# Mutating a nanobody against an Idiomarina DUF3047 protein

The surface covered by this nanobody was a stretch of β-strands, studded with aromatic and charged side chains and bordered by loops. It belonged to a DUF3047 domain-containing protein from Idiomarina.

Target sequence, possibly one domain of the protein: MFARPLVCAFAIFYFPVAASAQTFFPSEIVNWHSRSFSGDSDYQYKKTPCGTPYLEASCKSGNASALFHEQEISISKETTLEWTWRLPEPATNNQDERSKIGDDFNARIYVVVKRGFLNLATRAINYVWTSKEPVGSSWENPFSDQAIMLSVADRGAPVQQWQTIHRYIKADFKRYHGIDVDTIDGIAVMVDCDNEHTPRAFHLRQIRIIP

Starting nanobody: QVQLVESGGGLVQPGGSLRLSCAASGSLASIEMVGWYRQAPGKQRELVAHIISSGKADYADSVKGRFTISRDNAKNTVYLQMNSLKPEDTAVYYCNEVRLRDDYGLPYLDFEGLSWGQGTQVTVSS

Modelled complex:
């Protein structure tokens, strides 16, 4: 049986020279510090047939871990967080995604802002790919009110196709946490299977911080 | 099993000073981070100062500039020097290990398995 030919499209984008972006490539992200919550998720460096590098993130029943990068990064109102991801299979969740038992997502990127004495007032936003909650839905994380969940992709998004997300970090922290921030302190990627016990996966290209 | 015993509280007027002591029953050096906590009536216990084994200290905003935590390894004792005391500082003060944990990049204090002493009462009243 012959495989269908893959169409490898190149897009040439003109970028202004005046701005300096910070880019985290899949080869770097795969080596970020692992943080286990229940066993370990599986993170591997891969390439598409056209040679495009990506991070393959997957988990099996009962496993959840994140890859975390700790760095203080200055931001302004124009600063965007940009990443490109896809799901190899449709997102599924048999439980209420707002509940503790339903807090398993195929893909999430989260951003951390350290605050307060011993960082005890730290705030996070979790940008999630949901199966039930529509894009734009937000809620407090069921395990910690210091983290807000925000759906940025949902069941309506095409599977197996790269999707690029852009977020204004400063505006998001103001809207969802009511705080004005001039820095972020960490970025994490995660696939989790520890509550619903079903396999999940996503693919991630680069993460960019664009001034 | 290092036990920590508080002393040195009392009644003082606003603007006054007190020095609290925290005596360890064993080697203080075995405890990486030690802190002073306080609990006012009807309120939760809060950490106000900590000191690590290297001697580096830090403080909650409510006490910064007025309180100084220090450590005397020869005496196996941690101190809290409290200056410019205010009525809001009235509380029972406790000394204990500080166990800082991290959950999804969100730090929290872990009190599981800690035993608390009787504390020492500080009352700031005109």
């Amino acid at each position: 049986m012959f495989a269908r030919p893959l169409v490898c499209a190149f897009a040439i984008f003109y970028f202004p020279v005046a701005a300096s972006a910070q880019t985290f490539f899949p080869s770097e992200i795969v080596n970020w510090h692992s943080r286990s919550f229940s066993g370990d998720s599986d993170y591997q460096y891969k390439k598409t047939p056209c040679g495009t590098p990506y991070l393959e993130a997957s988990c099996k029943s009962g496993n959840a871990s994140a890859l975390f990068h700790e760095q203080e990064i200055s931001i302004s109102k124009e600063t965007t967080l940009e990443w490109t991801w896809r799901l190899p299979e449709p997102a599924t969740n048999n439980q209420d995604e707002r509940s503790k038992i339903g807090d398993d997502f195929n893909a999430r990127i989260y951003v951390v802002v350290k605050r307060g004495f011993l960082n005890l007032a730290t705030r996070a936003i979790n940008y999630v790919w949901t199966s039930k909650e529509p894009v734009g839905s937000s809620w407090e994380n069921p395990f910690s009110d210091q983290a807000i969940m925000l759906s940025v992709a949902d069941r309506g998004a095409p599977v197996q196709q790269w999707q690029t997300i852009h977020r204004y970090i400063k505006a998001d922290f103001k809207r969802y946490h009511g705080i004005d921030v001039d820095t972020i302190d960490g970025i994490a990627v995660m696939v989790d299977c520890d509550n619903e016990h079903t396999p999940r996966a996503f693919h991630l290209r680069q993460i960019r911080i664009i001034p | 099993q290092v036990q920590l015993v508080e002393s040195g509280g009392g009644l003082v007027q606003p603007g006054g000073s007190l020095r609290l002591s925290c005596a360890a029953s064993g080697s203080l050096a075995s405890i990486e981070m030690v802190g002073w906590y306080r609990q006012a009536p009807g309120k939760q216990r809060e950490l106000v100062a900590h000191i690590i084994s290297s001697g580096k200290a830090d403080y909650a905003d409510s006490v910064k500039g007025r309180f100084t935590i220090s450590r005397d390894n020869a005496k196996n004792t941690v101190y809290l020097q409290m200056n410019s005391l205010k009525p809001e500082d009235t509380a029972v003060y406790y000394c204990n290990e500080v166990r800082l944990r991290d959950d999804y990049g969100l730090p929290y204090l872990d009190f599981e398995g800690l035993s608390w002493g009787q504390g020492t009462q500080v009352t700031v009243s005109s």

All structures and binding effects described here were computed, not measured. Numbering runs sequentially along each chain and follows no antibody scheme.

At the start, the binder's framework residues Leu47 and Ala60 and its CDR2 residues His50 and Asp58 gathered around target Phe117. Its long CDR3 loop lay along target residues 118 to 122 and reached across the strands. Each mutant was made from the current lead, initially this starting design, and compared with it.

Mutant 1. Asp103Ser + Pro107Thr + Tyr108Val changed three CDR3 residues. Pro107 had rested against target Asn119 and Thr122, while Asp103 only grazed target Phe37 and Tyr108 grazed target Leu120. Computed binding went down. Thr107 kept Asn119 but lost Thr122, Ser103 had no lasting contact, and Val108 remained peripheral. Losing the proline's fit and rigidity was a plausible cause, though not an isolated one.

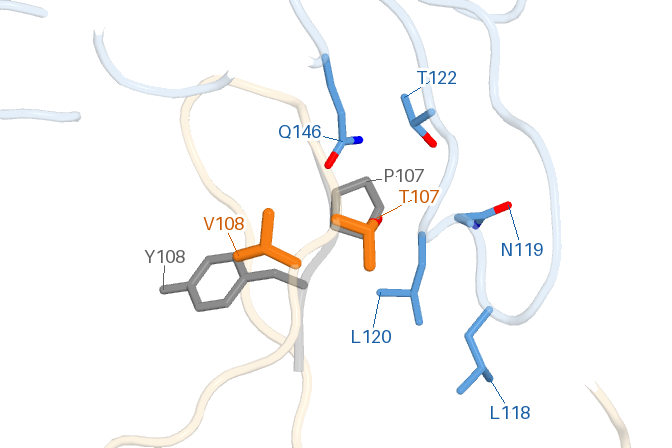
Pro107Thr and Tyr108Val near target Asn119, Leu120 and Thr122, with old side chains in gray, new ones in orange and target residues in blue. Dashes in these pictures mark polar contacts in a single prediction; the description keeps to bonds found in a majority of the models.

Mutant 2. Tyr59Leu + Pro107Phe + Tyr108Ser replaced the proline lying on target Asn119 and Thr122, plus two tyrosines that brushed target Phe117 and Leu120, respectively. Predicted affinity fell sharply. The binder could not be placed reliably, leaving no new contacts to read. Phenylalanine is bulkier than proline and does not restrain the backbone, so the loop may have lost its shape.

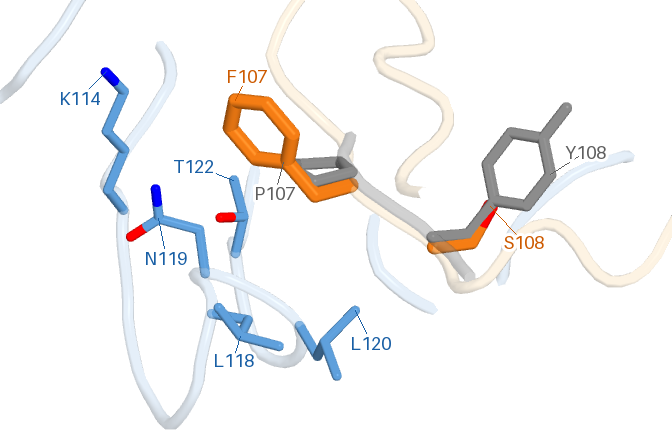
Pro107Phe and Tyr108Ser beside target Leu118, Asn119, Leu120 and Thr122.

Mutant 3. In Tyr104Val + Tyr108Val, the first tyrosine had sat against target Phe37 and Met190, and the second had skimmed target Leu120. This pair was expected to be a much weaker binder. Val104 made only glancing contacts with target Phe37, Tyr110 and Asn126, and Val108 stayed marginal. Valine was probably too short to fill the space at 104.

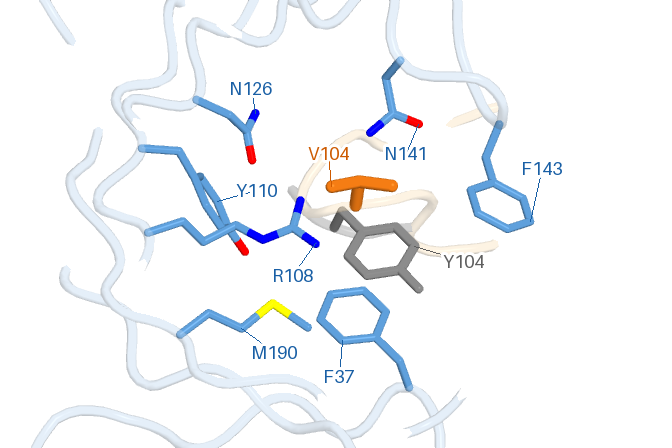
Tyr104Val among target Phe37, Tyr110, Asn126 and Met190.

Mutant 4. Asp102Tyr + Tyr104Arg + Gly105Ile altered a run of CDR3. Asp102 had formed a salt bridge with target Arg35, Tyr104 had leaned on target Phe37 and Met190, and Gly105 had lightly touched target Arg35, Val112 and Thr122. The mutant underperformed in silico. Arg104 kept Phe37 and paired with the target's Asp103, Asp192 and Asp194, though close to its positive Arg108. Ile105 met target Tyr110 and Val112. Tyr102 could not maintain the salt bridge, a loss that may have outweighed those gains.

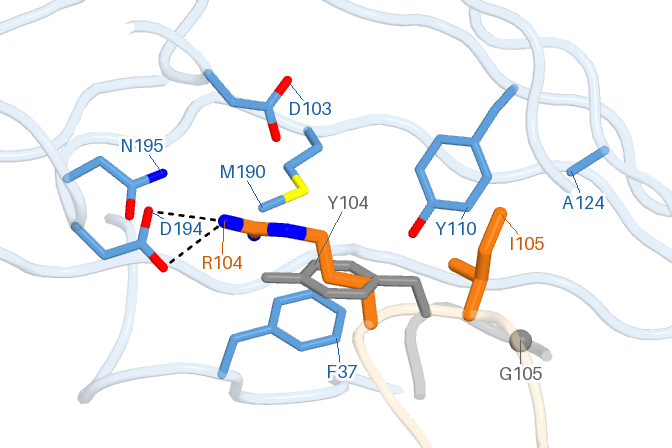
Tyr104Arg and Gly105Ile with target Phe37, Asp103, Tyr110 and Asp194.

Mutant 5. Val98Ile + Pro107Asn enlarged a valine at the fringe of target Leu118 and exchanged the proline on target Asn119 and Thr122. The combination was predicted to diminish binding greatly, and no dependable binding geometry emerged. Since the valine change added just one carbon, the proline's removal seemed the likelier cause.

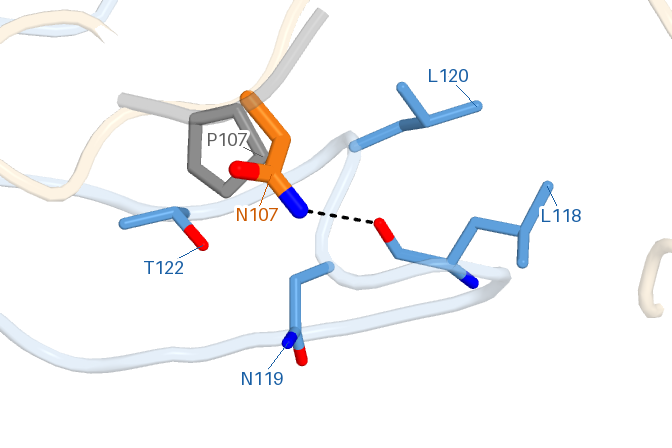
Pro107Asn next to target Leu118, Asn119, Leu120 and Thr122.

Mutant 6. Tyr59Gln + Gly105Pro involved two light contacts: the tyrosine's with target Phe117, and the glycine's with target Arg35, Val112 and Thr122. Predicted affinity fell. Gln59 still only brushed Phe117, while Pro105 settled on target Tyr110 and Val112. Binder Tyr104 left target Phe37 for Phe68 and Val112, and binder Asp103 gained a salt bridge to Arg35. The proline may have bent this segment into a less favorable shape.

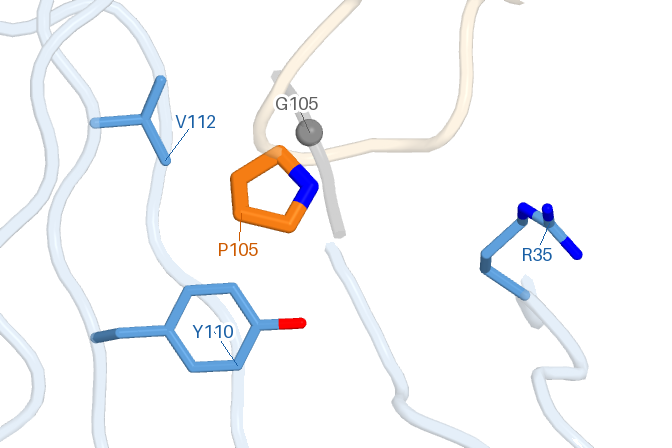
Gly105Pro facing target Arg35, Tyr110 and Val112.

Mutant 7. Tyr104Thr + Gly105Arg + Leu109Ala swapped the tyrosine on target Phe37 and Met190, the glycine near target Arg35, and a leucine nestled against target Leu120. Computed binding dropped steeply, with no trustworthy placement of the binder. Two packing side chains had shrunk and a positive charge had been added near Arg35, any of which could have hurt.

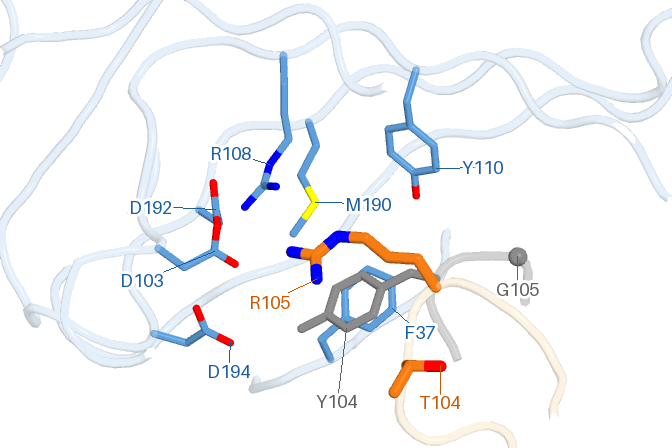
Gly105Arg and Tyr104Thr with target Phe37, Arg108, Tyr110 and Met190.

Mutant 8. Tyr59Val + Leu106Ser changed the tyrosine at the edge of target Phe117 and a leucine that lay against target Thr122 and Gln146. The result badly underperformed in silico, and its position on the target was uncertain. Small, polar serine presumably could not supply the leucine's packing, although Val59 may have contributed.

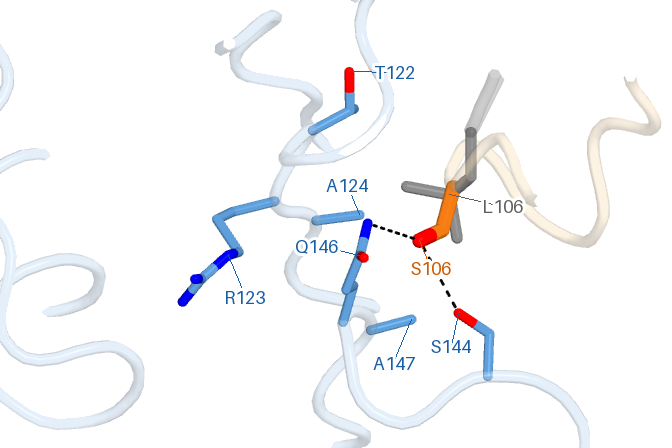
Leu106Ser near target Thr122, Ala124, Gln146 and Ala147.

Mutant 9. Tyr104Gly + Pro107Thr took the tyrosine off target Phe37 and Met190 and the proline off target Asn119 and Thr122. A far weaker binder was expected, and no convincing complex formed in the model. Both mutations allow more backbone motion, so the loop probably lost order as well as contact surface.

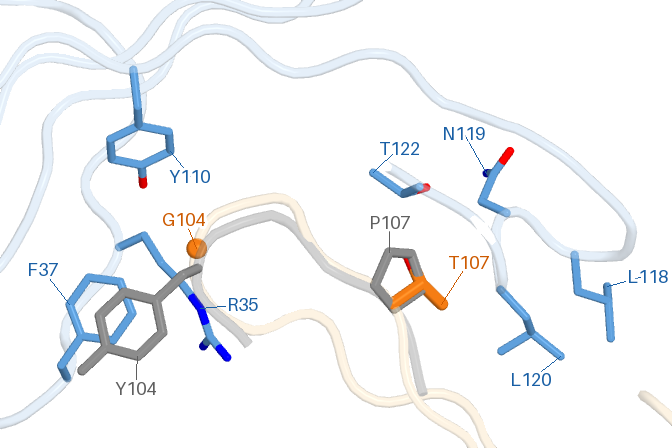
Tyr104Gly and Pro107Thr with target Phe37, Tyr110, Asn119 and Thr122.

Mutant 10. Arg99Val + Asp103Ser removed two charges. Arg99 had no persistent partner on the target, and Asp103 only skimmed target Phe37. Computed binding stayed about level, and the current lead was kept. Val99 likewise made no lasting contact, and Ser103 brushed Phe37. Neither original side chain appeared to contribute much, which suggested that mutant 1 had suffered from its other mutations.

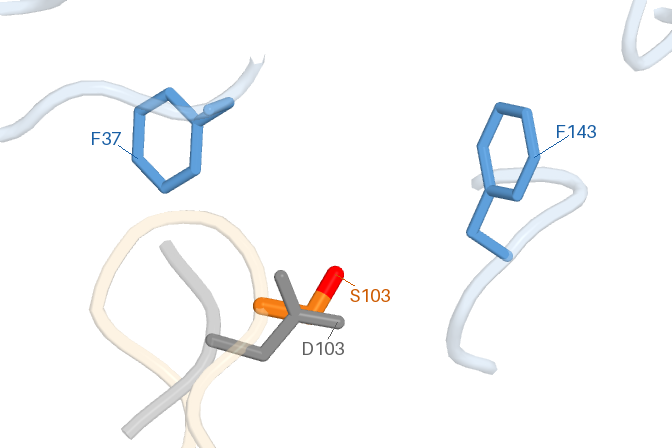
Asp103Ser beside target Phe37 and Phe143.

Mutant 11. Gly105Leu + Leu106Phe added bulk at the glycine near target Arg35, Val112 and Thr122 and at the leucine on target Thr122 and Gln146. Predicted affinity fell a long way. Leu105 reached target Tyr110, while Phe106 kept Gln146 but traded Thr122 for Ala124. The contacts did not explain so large a drop.

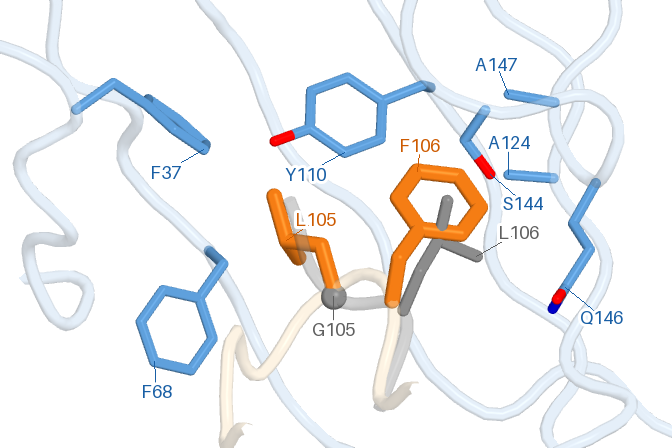
Leu106Phe and Gly105Leu with target Tyr110, Ala124 and Gln146.

Mutant 12. Asp58Arg + Tyr59Trp + Leu100Tyr acted around one target loop, where Asp58 had pressed on Phe117, Tyr59 had grazed it, and Leu100 had met Leu118. Computed binding went down heavily. Yet Arg58 and Trp59 kept similar contacts, and Tyr100 lay against target Leu118 and Leu120 while hydrogen bonding to the Leu118 backbone. The cause was unclear, and extra contacts were evidently no guarantee of improvement.

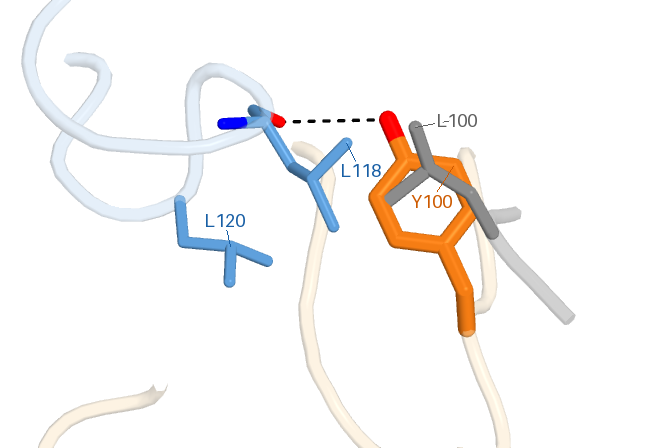
Leu100Tyr alongside target Leu118 and Leu120.

Mutant 13. Tyr104Val + Leu106Lys replaced the side chains that covered target Phe37 and Met190 and target Thr122 and Gln146, respectively. The pair was predicted to diminish binding severely, and the binder found no reliable seat. Valine again shortened position 104, and lysine may have brought a charge into a spot with no partner for it.

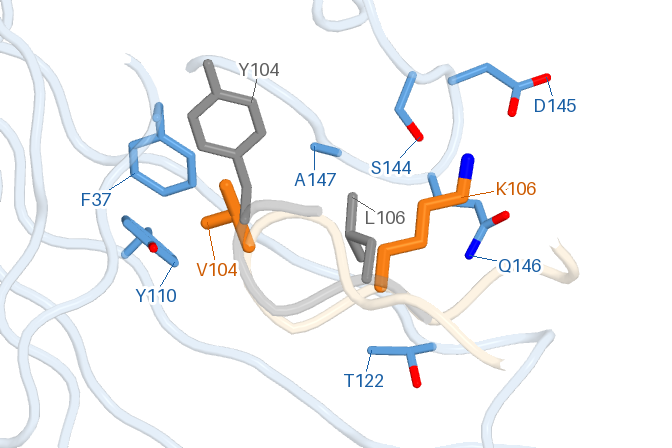
Tyr104Val and Leu106Lys, laid onto the earlier design's pose, near target Phe37, Thr122 and Gln146.

Mutant 14. Glu32Lys + Pro107Thr reversed a CDR1 charge that had no regular target contact and replaced the proline on target Asn119 and Thr122. Predicted affinity dropped markedly, with the arrangement of the complex unresolved. This fit the other Pro107 replacements, but the fall was greater than in mutant 1, so the charge reversal may also have mattered.

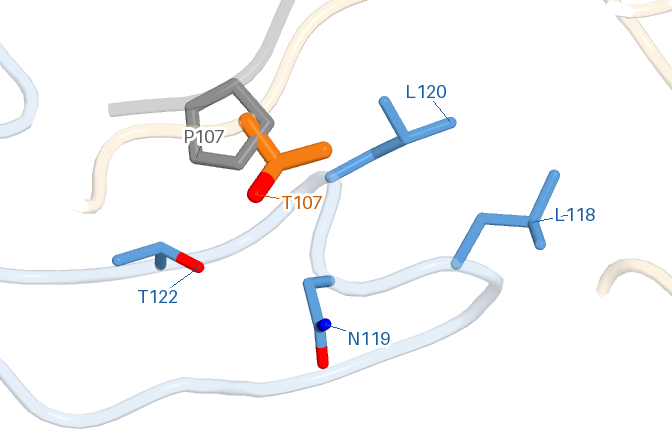
Pro107Thr with target Leu118, Asn119, Leu120 and Thr122.

Mutant 15. Tyr104Arg + Gly105Phe exchanged the tyrosine on target Phe37 and Met190 and the glycine that hovered near target Arg35, Val112 and Thr122. It outperformed the starting design in silico and became the current lead. Arg104 retained Phe37 and formed a salt bridge with target Asp194. Phe105 spread across target Arg35, Phe37, Ala66, Phe68, Tyr110 and Ala188. A flat ring seemed to suit this aromatic patch better than isoleucine, leucine or proline had. Unlike mutant 4, this design also kept Asp102, though neither mutation was tested alone.

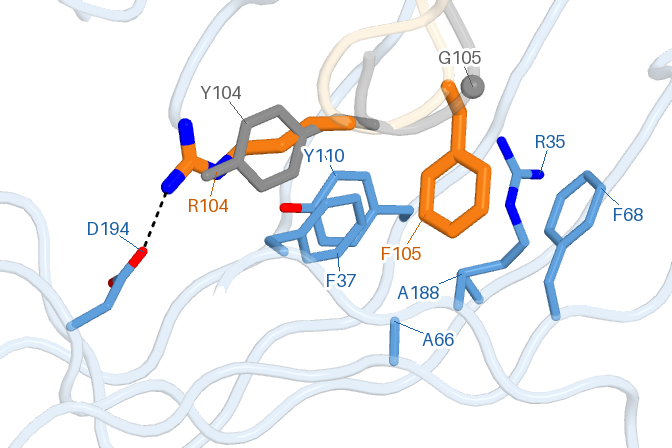
Tyr104Arg and Gly105Phe among target Arg35, Phe37, Phe68, Tyr110 and Asp194.

Mutant 16. Leu100Met + Asp102Trp, made on the new lead, changed the leucine on target Leu118 and the aspartate paired with target Arg35. This mutant was expected to be a considerably weaker binder. Met100 touched both target Leu118 and Leu120, but Trp102 hardly met Arg35. As in mutant 4, losing the salt bridge was the likely cost.

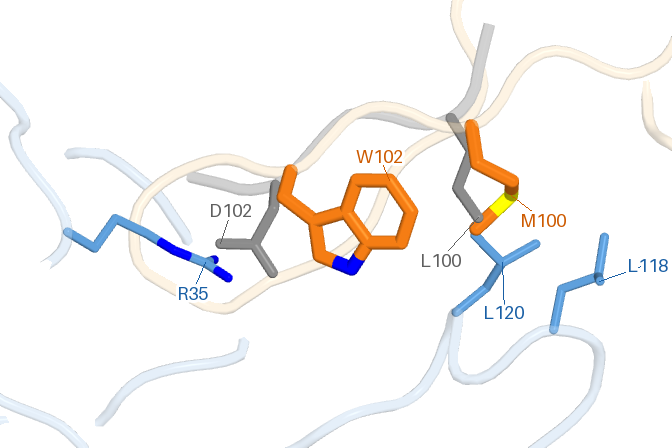
Leu100Met and Asp102Trp with target Arg35, Leu118 and Leu120.

Mutant 17. Tyr59Phe + Asp103Tyr + Phe105Tyr changed the tyrosine bordering target Phe117, an aspartate that now grazed target Phe143, and the ring on the aromatic patch. Computed binding went up, and all three mutations were carried into the current lead. Tyr103 packed against Phe143, and binder Arg104 gained a salt bridge to target Asp192. Tyr105 kept target Arg35, Phe37, Phe68 and Tyr110 but lost Ala66 and Ala188, while Phe59 remained marginal. The added aromatic contact and charge pair plausibly explained the gain, though the mutations' shares could not be separated.

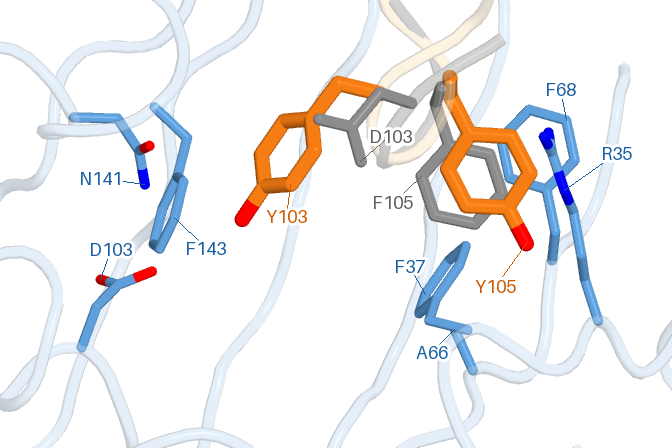
Phe105Tyr and Asp103Tyr with target Arg35, Phe37, Phe68 and Phe143.

Mutant 18. Asp58Glu + Asp102Arg + Tyr105Pro altered the aspartate on target Phe117, the aspartate bridged to target Arg35, and the tyrosine on target Arg35, Phe37, Phe68 and Tyr110. Predicted affinity plunged, and no credible binding mode was found. Arg102 would be expected to repel Arg35, and proline could hardly cover the area that the tyrosine had.

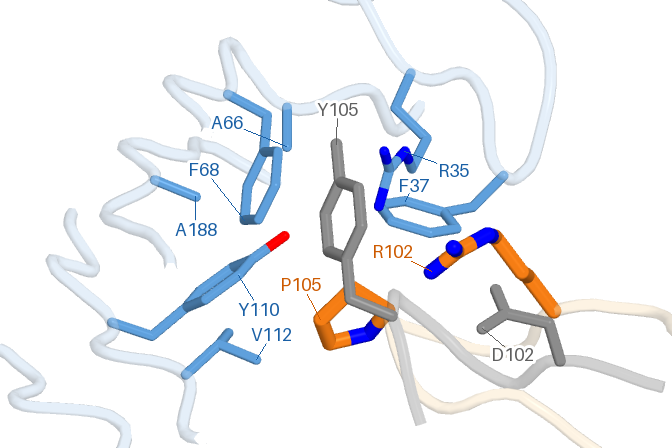
Tyr105Pro and Asp102Arg near target Arg35, Phe37, Phe68 and Tyr110.

The best design overall was mutant 17, which differed from the start by Tyr59Phe + Asp103Tyr + Tyr104Arg + Gly105Tyr. It was predicted to bind far better than the starting nanobody, although confidence in its modelled interface was only moderate.

Final nanobody: QVQLVESGGGLVQPGGSLRLSCAASGSLASIEMVGWYRQAPGKQRELVAHIISSGKADFADSVKGRFTISRDNAKNTVYLQMNSLKPEDTAVYYCNEVRLRDYRYLPYLDFEGLSWGQGTQVTVSS

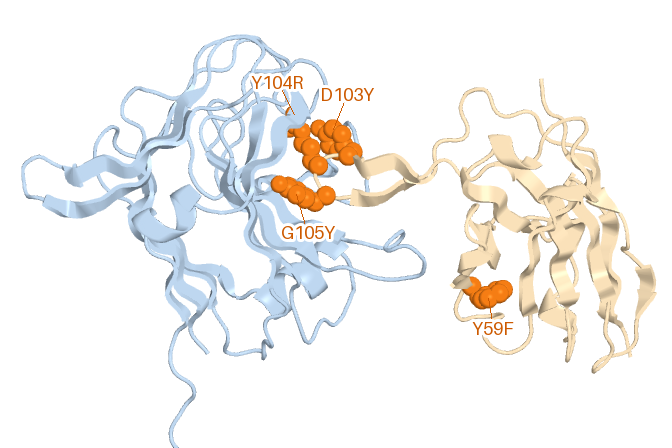
The final complex, with the target in pale blue, the binder in pale orange and the side chains that differ from the start as orange spheres.

For this target, the predictions favored a CDR3 that matched charges and covered exposed aromatic rings. Binder position 102 did best as an aspartate opposite target Arg35. Position 104 suited a long arginine, lying on target Phe37 and reaching Asp192 and Asp194 despite the nearby Arg108. Position 105 favored phenylalanine or tyrosine over target Phe37, Phe68 and Tyr110, and a tyrosine at 103 added contact with target Phe143.

The predictions also favored keeping the rest of the interface: binder Leu106 on target Thr122, Gln146 and Ala147, Pro107 on Asn119 and Thr122, and Leu100 and Leu109 on the target's Leu118 and Leu120 pair. Binder Leu47, His50, Asp58 and Ala60 surrounded target Phe117 in both the starting and final designs, though only Asp58 among them was varied.

The mutations to avoid, by these predictions, were small residues at 104, non-aromatic replacements at 105, bulky or positive residues at 102, and the substitutions tried for Leu106 and Pro107. Every mutant combined several mutations, so these preferences remain inferences from computed patterns.